Student: An aspartate sits on a strand near the target's N-terminus, its acidic side chain a short way along the sequence from a cysteine. The protein is a bacterial UPF0033 domain-containing protein, possibly just one domain of it, and the binder is a nanobody.

Target sequence: MKTQVDACGLSCPQPVLLAMRAMEKAGSGSIEILVDNEASRENVSRAARAKGWAVSVHELDGNKCRLELSK

Starting nanobody: QVQLQESGGGLVQAGGSLRLSCAASGGTSSIDLMAWFRQAPGKAREFAAGIMIRTGMTDYEDSVKGRFTISRDNAKNTMYLQMNSLKPEDTAVYYCAAVVRRVYYVRLPEGEYNYWGKGTQVTVSS

Predicted starting complex, target first:
Amino acid sequence: MKTQVDACGLSCPQPVLLAMRAMEKAGSGSIEILVDNEASRENVSRAARAKGWAVSVHELDGNKCRLELSK
Amino acid sequence: QVQLQESGGGLVQAGGSLRLSCAASGGTSSIDLMAWFRQAPGKAREFAAGIMIRTGMTDYEDSVKGRFTISRDNAKNTMYLQMNSLKPEDTAVYYCAAVVRRVYYVRLPEGEYNYWGKGTQVTVSS
Repeated sequence: MKTQVDACGLSCPQPVLLAMRAMEKAGSGSIEILVDNEASRENVSRAARAKGWAVSVHELDGNKCRLELSK
Repeated sequence: QVQLQESGGGLVQAGGSLRLSCAASGGTSSIDLMAWFRQAPGKAREFAAGIMIRTGMTDYEDSVKGRFTISRDNAKNTMYLQMNSLKPEDTAVYYCAAVVRRVYYVRLPEGEYNYWGKGTQVTVSS
């Protein structure tokens, strides 16, 4: 089961907070998070890796980026 | 303020297909999330598929994943559910639902949805 989070349109720190809540709720598995700016991409990636999740980054149109977190 | 009207239900043999439509009217520009729920006889109403209106991000209940496809036509304010490889256990009343506040998860509990359609019956015979 993959958790689907849409964090587009949010400024720091909201995308990271949504990602951390999703990781805590899931414990392990797969999470997909959409962000729409570079700061969110970097900060969510850093937070996920600090919690032991692998991060895959897929760039999309309109400065959007899909982050796939897996543990 | 938002009104949802489902259509496309009916009787179909197992293995068959149906396409459901949900037409939204009223204050539709504030809709953030739309979903299909279904209620089988004697059971609770359960999430089947959802779609974020702004981004198109989708989620599906495991039992329908790969068989059902949710989509939207924002110009027509209409959401669709393409149901393929139907099984008798898919028999249910299918409800369109919408959220008119900002949300961040594609799948939300039933109580989070602000507006509901009246439902359309789907019956799958063996």

Tutor: Every structure and outcome here is a computed prediction, and none comes from an assay. Residues are numbered sequentially along each chain, without an antibody numbering scheme. Each candidate is compared with the parent sequence, meaning the best design so far.

Student: Is predicted binding worse or better with T55S, in the nanobody's CDR2?

Tutor: Neither; it is about the same, so the parent sequence stays. The mutation removes a methyl group and keeps the hydroxyl. Neither design can be placed reliably on the target, so there are no contacts to compare.

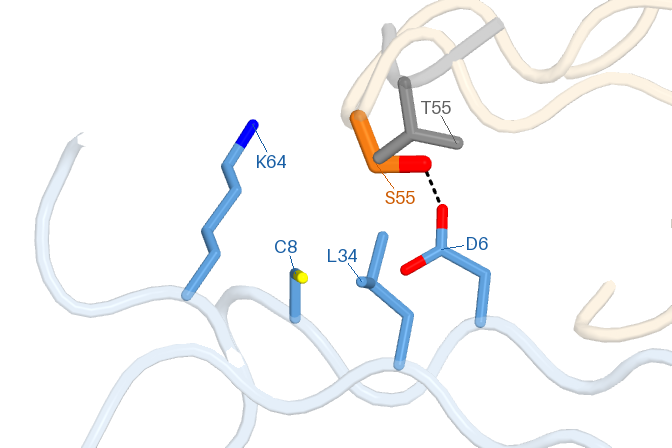
T55S near target D6, C8, L34 and K64, with the old side chain gray, the new one orange and target residues blue. In every panel, a dashed line is a polar contact in that particular model; some don't hold up in repeat predictions, and the text doesn't count them.

Student: What would you expect from R107P, in CDR3?

Tutor: Stronger binding, probably, and this becomes the parent sequence. A credible pose now appears, with the proline against the target's M1. Replacing a long, charged side chain with a rigid ring may steady the loop while offering methionine a nonpolar surface.

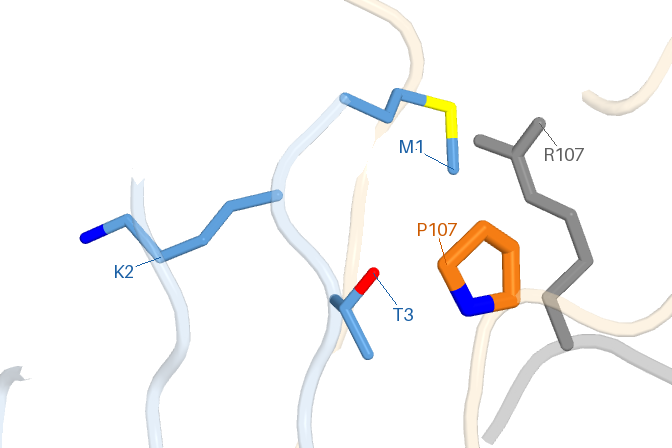
R107P with target M1, K2 and T3.

Student: Is the M57S candidate, in CDR2, predicted to bind worse than the parent sequence?

Tutor: Yes, far worse. The methionine rests against the target's Q4 and L34, and with serine the complex has no dependable pose. A short, polar side chain presumably cannot cover that surface.

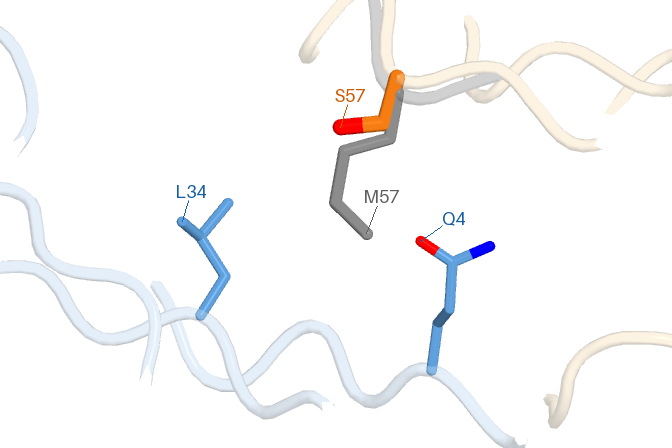
M57S overlaid on the parent's pose, with target Q4 and L34.

Student: Does D59K, also in CDR2, make predicted binding worse or better?

Tutor: Much worse. The aspartate only grazes the target's M1 and Q4, yet lysine leaves the pose uncertain. Such light contact explains little, though a long, positive side chain may be unwelcome near the target's N-terminus and K2.

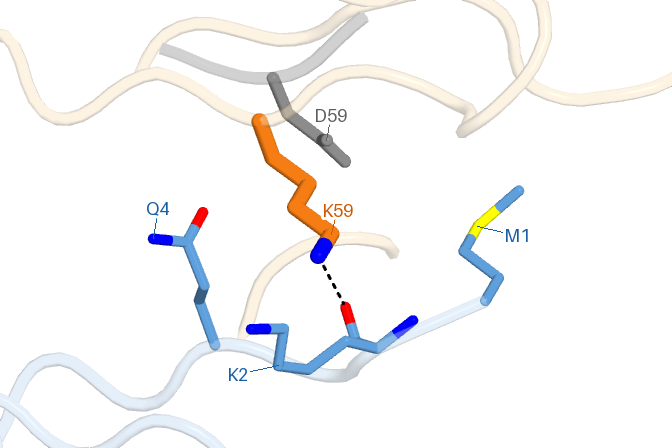
D59K with target M1, K2 and Q4.

Student: What should I expect from V106L, in CDR3?

Tutor: Expect stronger binding, probably; the mutation is carried forward. Both residues hydrogen-bond to the target's Q4, backbone to backbone. Valine also packs against Q4 and leucine does not, so the contacts don't account for the gain.

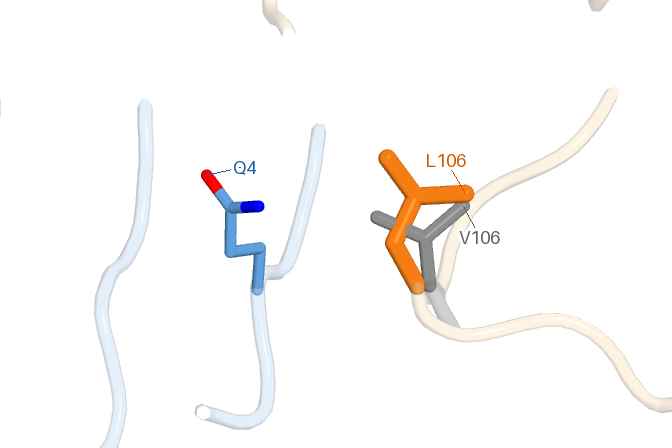
V106L with target Q4.

Student: Is Y105N, next door, worse than the parent sequence in the predictions?

Tutor: Yes, by a wide margin. The tyrosine lies against the target's V5 and helical L18, and hydrogen-bonds to the L18 backbone. With asparagine, no reliable pose remains. It can form hydrogen bonds too, but probably lacks the reach and nonpolar surface needed here.

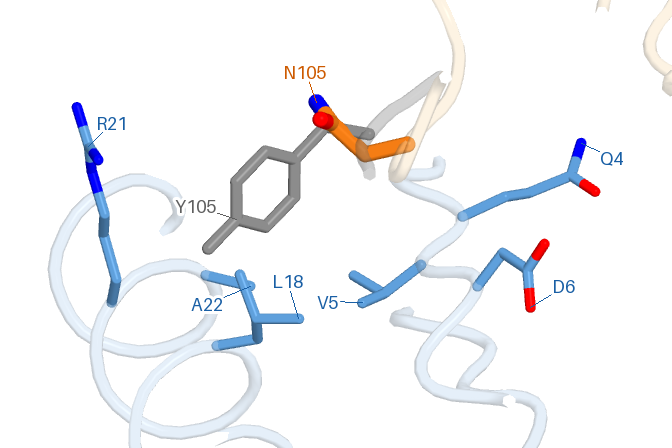
Y105N with target Q4, V5, D6, L18, R21 and A22.

Student: Is modelled binding worse or better with Y104I, in the same loop?

Tutor: Far worse. The tyrosine pairs its backbone with that of the target's D6 and packs against L10 and L18. Isoleucine keeps the backbone bond and the L18 contact but loses L10. This suggests the side chain matters even when backbone pairing survives.

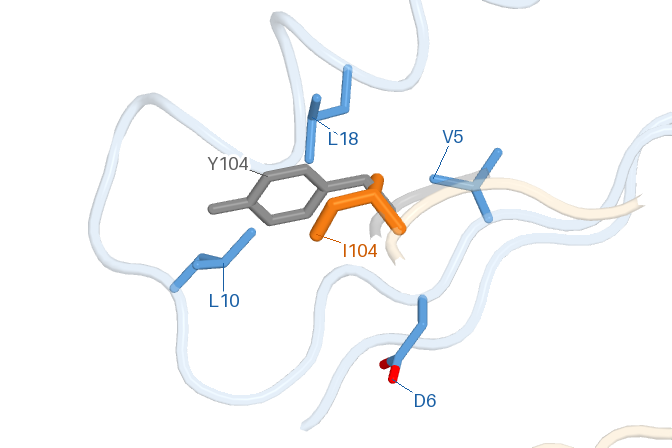
Y104I with target V5, D6, L10 and L18.

Student: What would you expect if T58N were applied to CDR2?

Tutor: Roughly unchanged binding, so the parent sequence stands. Either residue bonds to the target's Q4 through its own backbone, which may explain the tolerance. Elsewhere, binder T55 gains a hydrogen bond and packing with target D6, while binder M52 and R102 lose their packing and salt bridge to it, respectively. Binder F47 also leaves target M1.

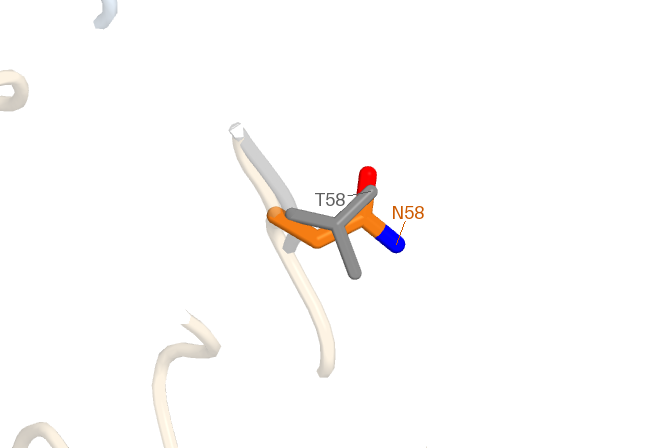
T58N, with no target residue close enough to be drawn.

Student: Is the Y104S candidate a worse predicted binder than the parent sequence?

Tutor: Yes, much worse, and its placement becomes uncertain. Serine keeps a hydroxyl but has no ring to lay across the target's L10 and L18. Without that packing, the backbone bond to D6 is probably too little to anchor the loop.

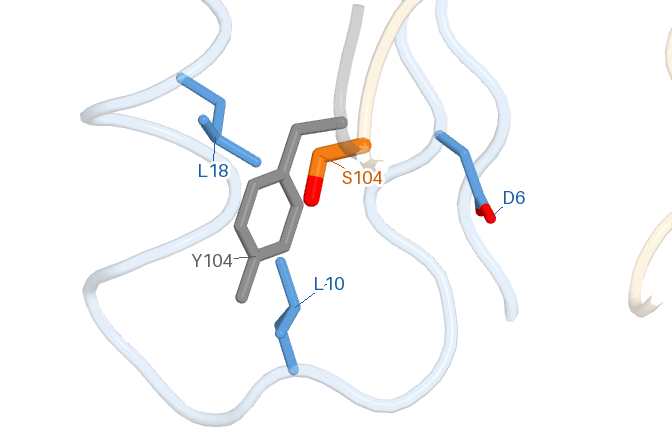
Y104S with target D6, L10 and L18.

Student: Is predicted binding worse or better with T55K?

Tutor: Far worse. In the current parent, the threonine sits against the target's L34; with lysine there is no trustworthy pose. The long side chain may crowd this spot, or bring its positive charge too near the target's K64.

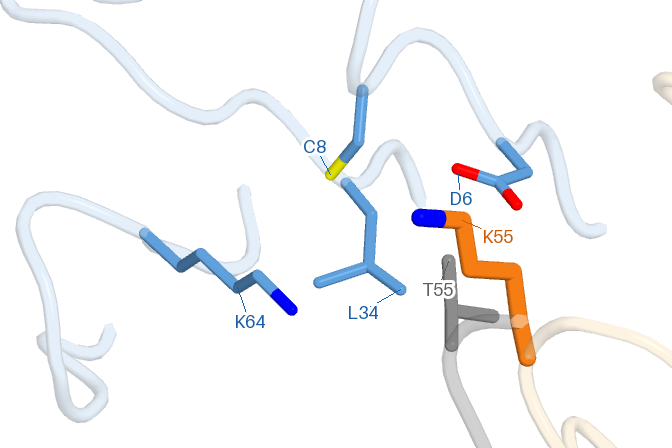
T55K with target D6, C8, L34 and K64.

Student: What would you expect from Y105P?

Tutor: Much weaker binding, likely. No convincing pose replaces the one in which tyrosine grips the target's V5 and L18. Proline also constrains the backbone, but since asparagine fares badly too, losing the large aromatic side chain is the simpler explanation.

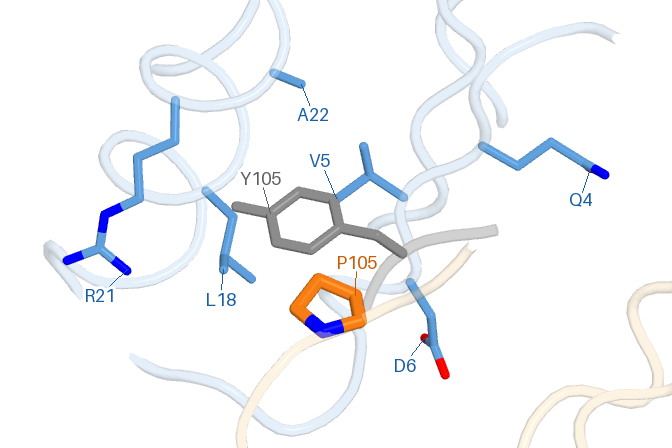
Y105P overlaid on the parent's pose, with target Q4, V5, D6, L18, R21 and A22.

Student: Is T58D predicted to be worse than the parent sequence?

Tutor: Yes, it is worse, although the backbone hydrogen bond to the target's Q4 persists. The contacts show no cause. Asparagine is similar in size and tolerated, so the negative charge is a plausible suspect.

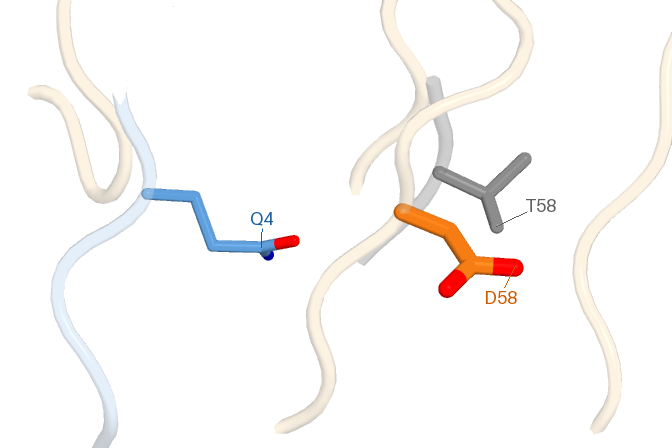
T58D with target Q4.

Student: With R107P and V106L now in place, is predicted binding worse or better with T55S?

Tutor: Better, and it joins the parent sequence. Threonine's packing on the target's L34 gives way to a hydrogen bond with D6, packing on C8 and a backbone hydrogen bond to K64. Binder D59 gains a hydrogen bond to target Q4, while binder R54 and R102 lose salt bridges to D6 and binder F47 leaves target M1. The smaller side chain may let its hydroxyl settle beside D6. The same mutation makes no real difference in the starting design, so its value seems to depend on an established pose.

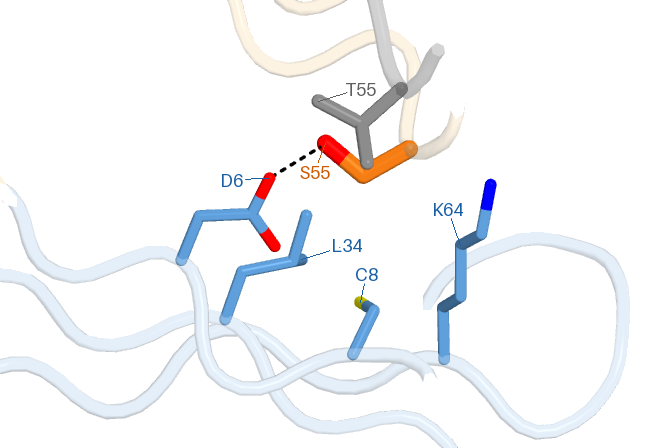
T55S with target D6, C8, L34 and K64.

Student: What do you expect with L106P?

Tutor: Far weaker binding, likely, with no well-defined pose. Leucine's contact is a backbone hydrogen bond with the target's Q4, which valine also makes. Proline has no amide hydrogen and restricts the chain's shape, so it probably disrupts this strand-like pairing.

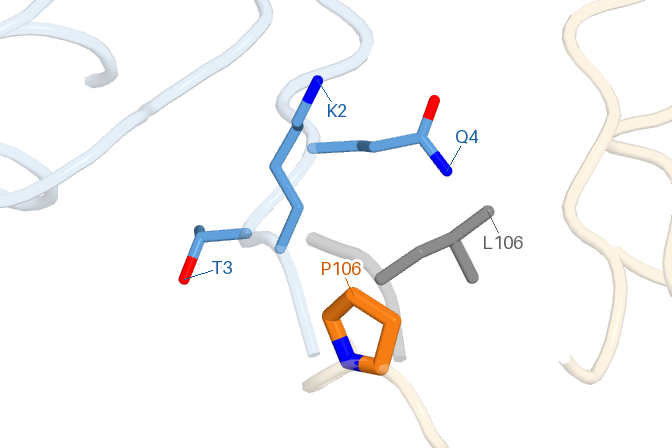
L106P overlaid on the parent's pose, with target K2, T3 and Q4.

Student: Is the Y104M candidate worse than the parent sequence, as modelled?

Tutor: Yes, far worse. Methionine keeps the backbone bond with the target's D6 and touches both L10 and L18, so the contacts alone don't explain the drop. Taken with isoleucine and serine, it suggests that tyrosine's broad, rigid ring fits in a way the others cannot.

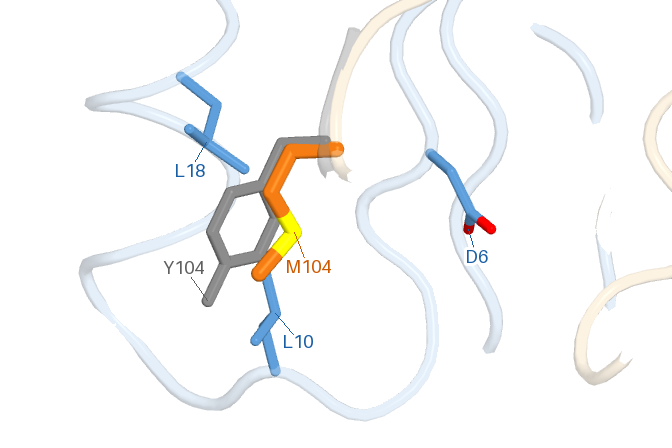
Y104M with target D6, L10 and L18.

Student: Is computed binding worse or better with D59S?

Tutor: Better, making this the new parent sequence. Serine hydrogen-bonds to the target's Q4, just as aspartate does. Binder F47, in the framework, returns to target M1, and binder S55 loses its backbone bond to target K64. Given the lysine result, this position may prefer a small, uncharged polar residue.

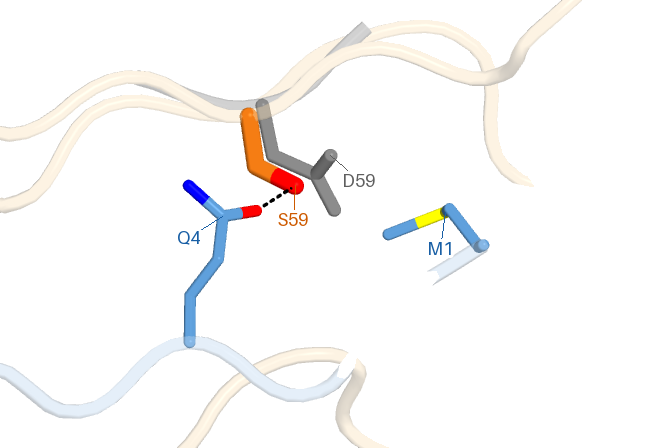
D59S with target M1 and Q4.

Student: What would you expect from S55R?

Tutor: Weaker binding, likely, so serine stays. Serine hydrogen-bonds to the target's D6 and touches C8. Arginine forms a salt bridge with D6 and packs on D6, C8 and L34, but brings its charge close to the target's K64. Binder R102 trades its hydrogen bond to the target's C8 backbone for a D6 salt bridge, binder S59 switches from target Q4 to the K2 backbone, and binder Y105 reaches target A22. As with lysine, bulk or repulsion may be the trouble, here outweighing the added contacts.

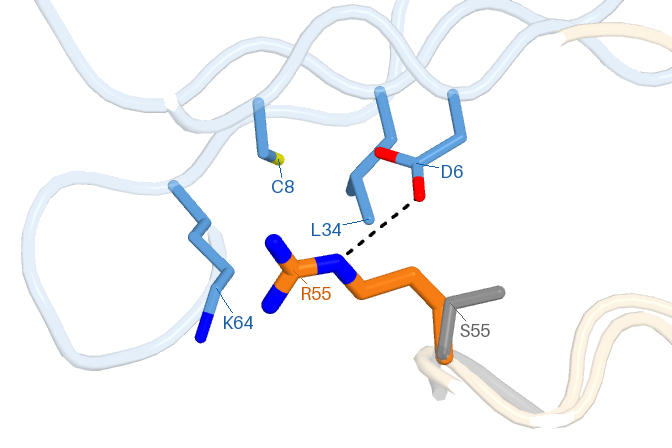
S55R with target D6, C8, L34 and K64, the parent binder overlaid on the candidate's pose.

Student: Which design comes out best overall?

Tutor: The one carrying T55S/D59S/V106L/R107P. It is predicted to bind far better than the starting nanobody, and its interface is modelled with confidence.

Final sequence: QVQLQESGGGLVQAGGSLRLSCAASGGTSSIDLMAWFRQAPGKAREFAAGIMIRSGMTSYEDSVKGRFTISRDNAKNTMYLQMNSLKPEDTAVYYCAAVVRRVYYLPLPEGEYNYWGKGTQVTVSS

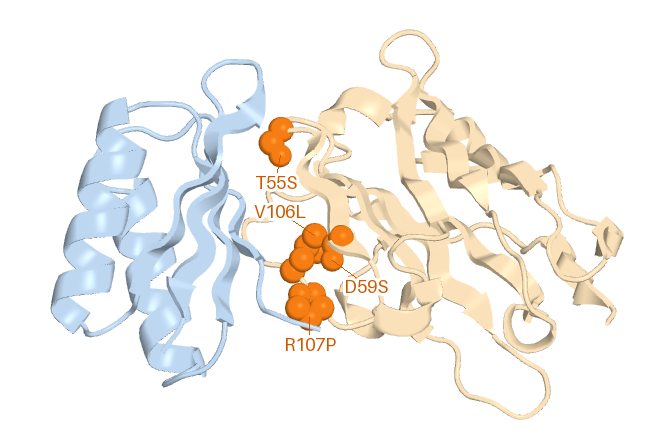
The whole final complex, with the target pale blue, the binder pale orange and side chains that differ from the start as orange spheres.

Student: So what does this target want from a binder?

Tutor: The predictions favor holding its N-terminal strand with both CDR2 and CDR3. In CDR3, binder Y104 and L106 pair their backbones with target D6 and Q4, while Y104 and Y105 cover the nonpolar patch of target V5, L10 and L18. Both tyrosines outperform every replacement tried. Leucine is preferred at 106, and proline at 107, where it joins binder F47 against target M1. Binder R102 adds a hydrogen bond to the target's C8 backbone.

In CDR2, they favor the long, nonpolar M57, lying across target Q4, V5, D6 and L34, with binder M52 also against D6. Small hydroxyl side chains suit 55 and 59, bonding to target D6 and Q4 respectively. Position 58 works through its backbone and accepts threonine or asparagine.

They disfavor shrinking binder M57 or either tyrosine, proline at 106, aspartate at 58, and long, positive side chains at 55 or 59. Even beside the acidic D6, the modelled preference at 55 is for a small, neutral hydrogen-bond partner over an arginine salt bridge.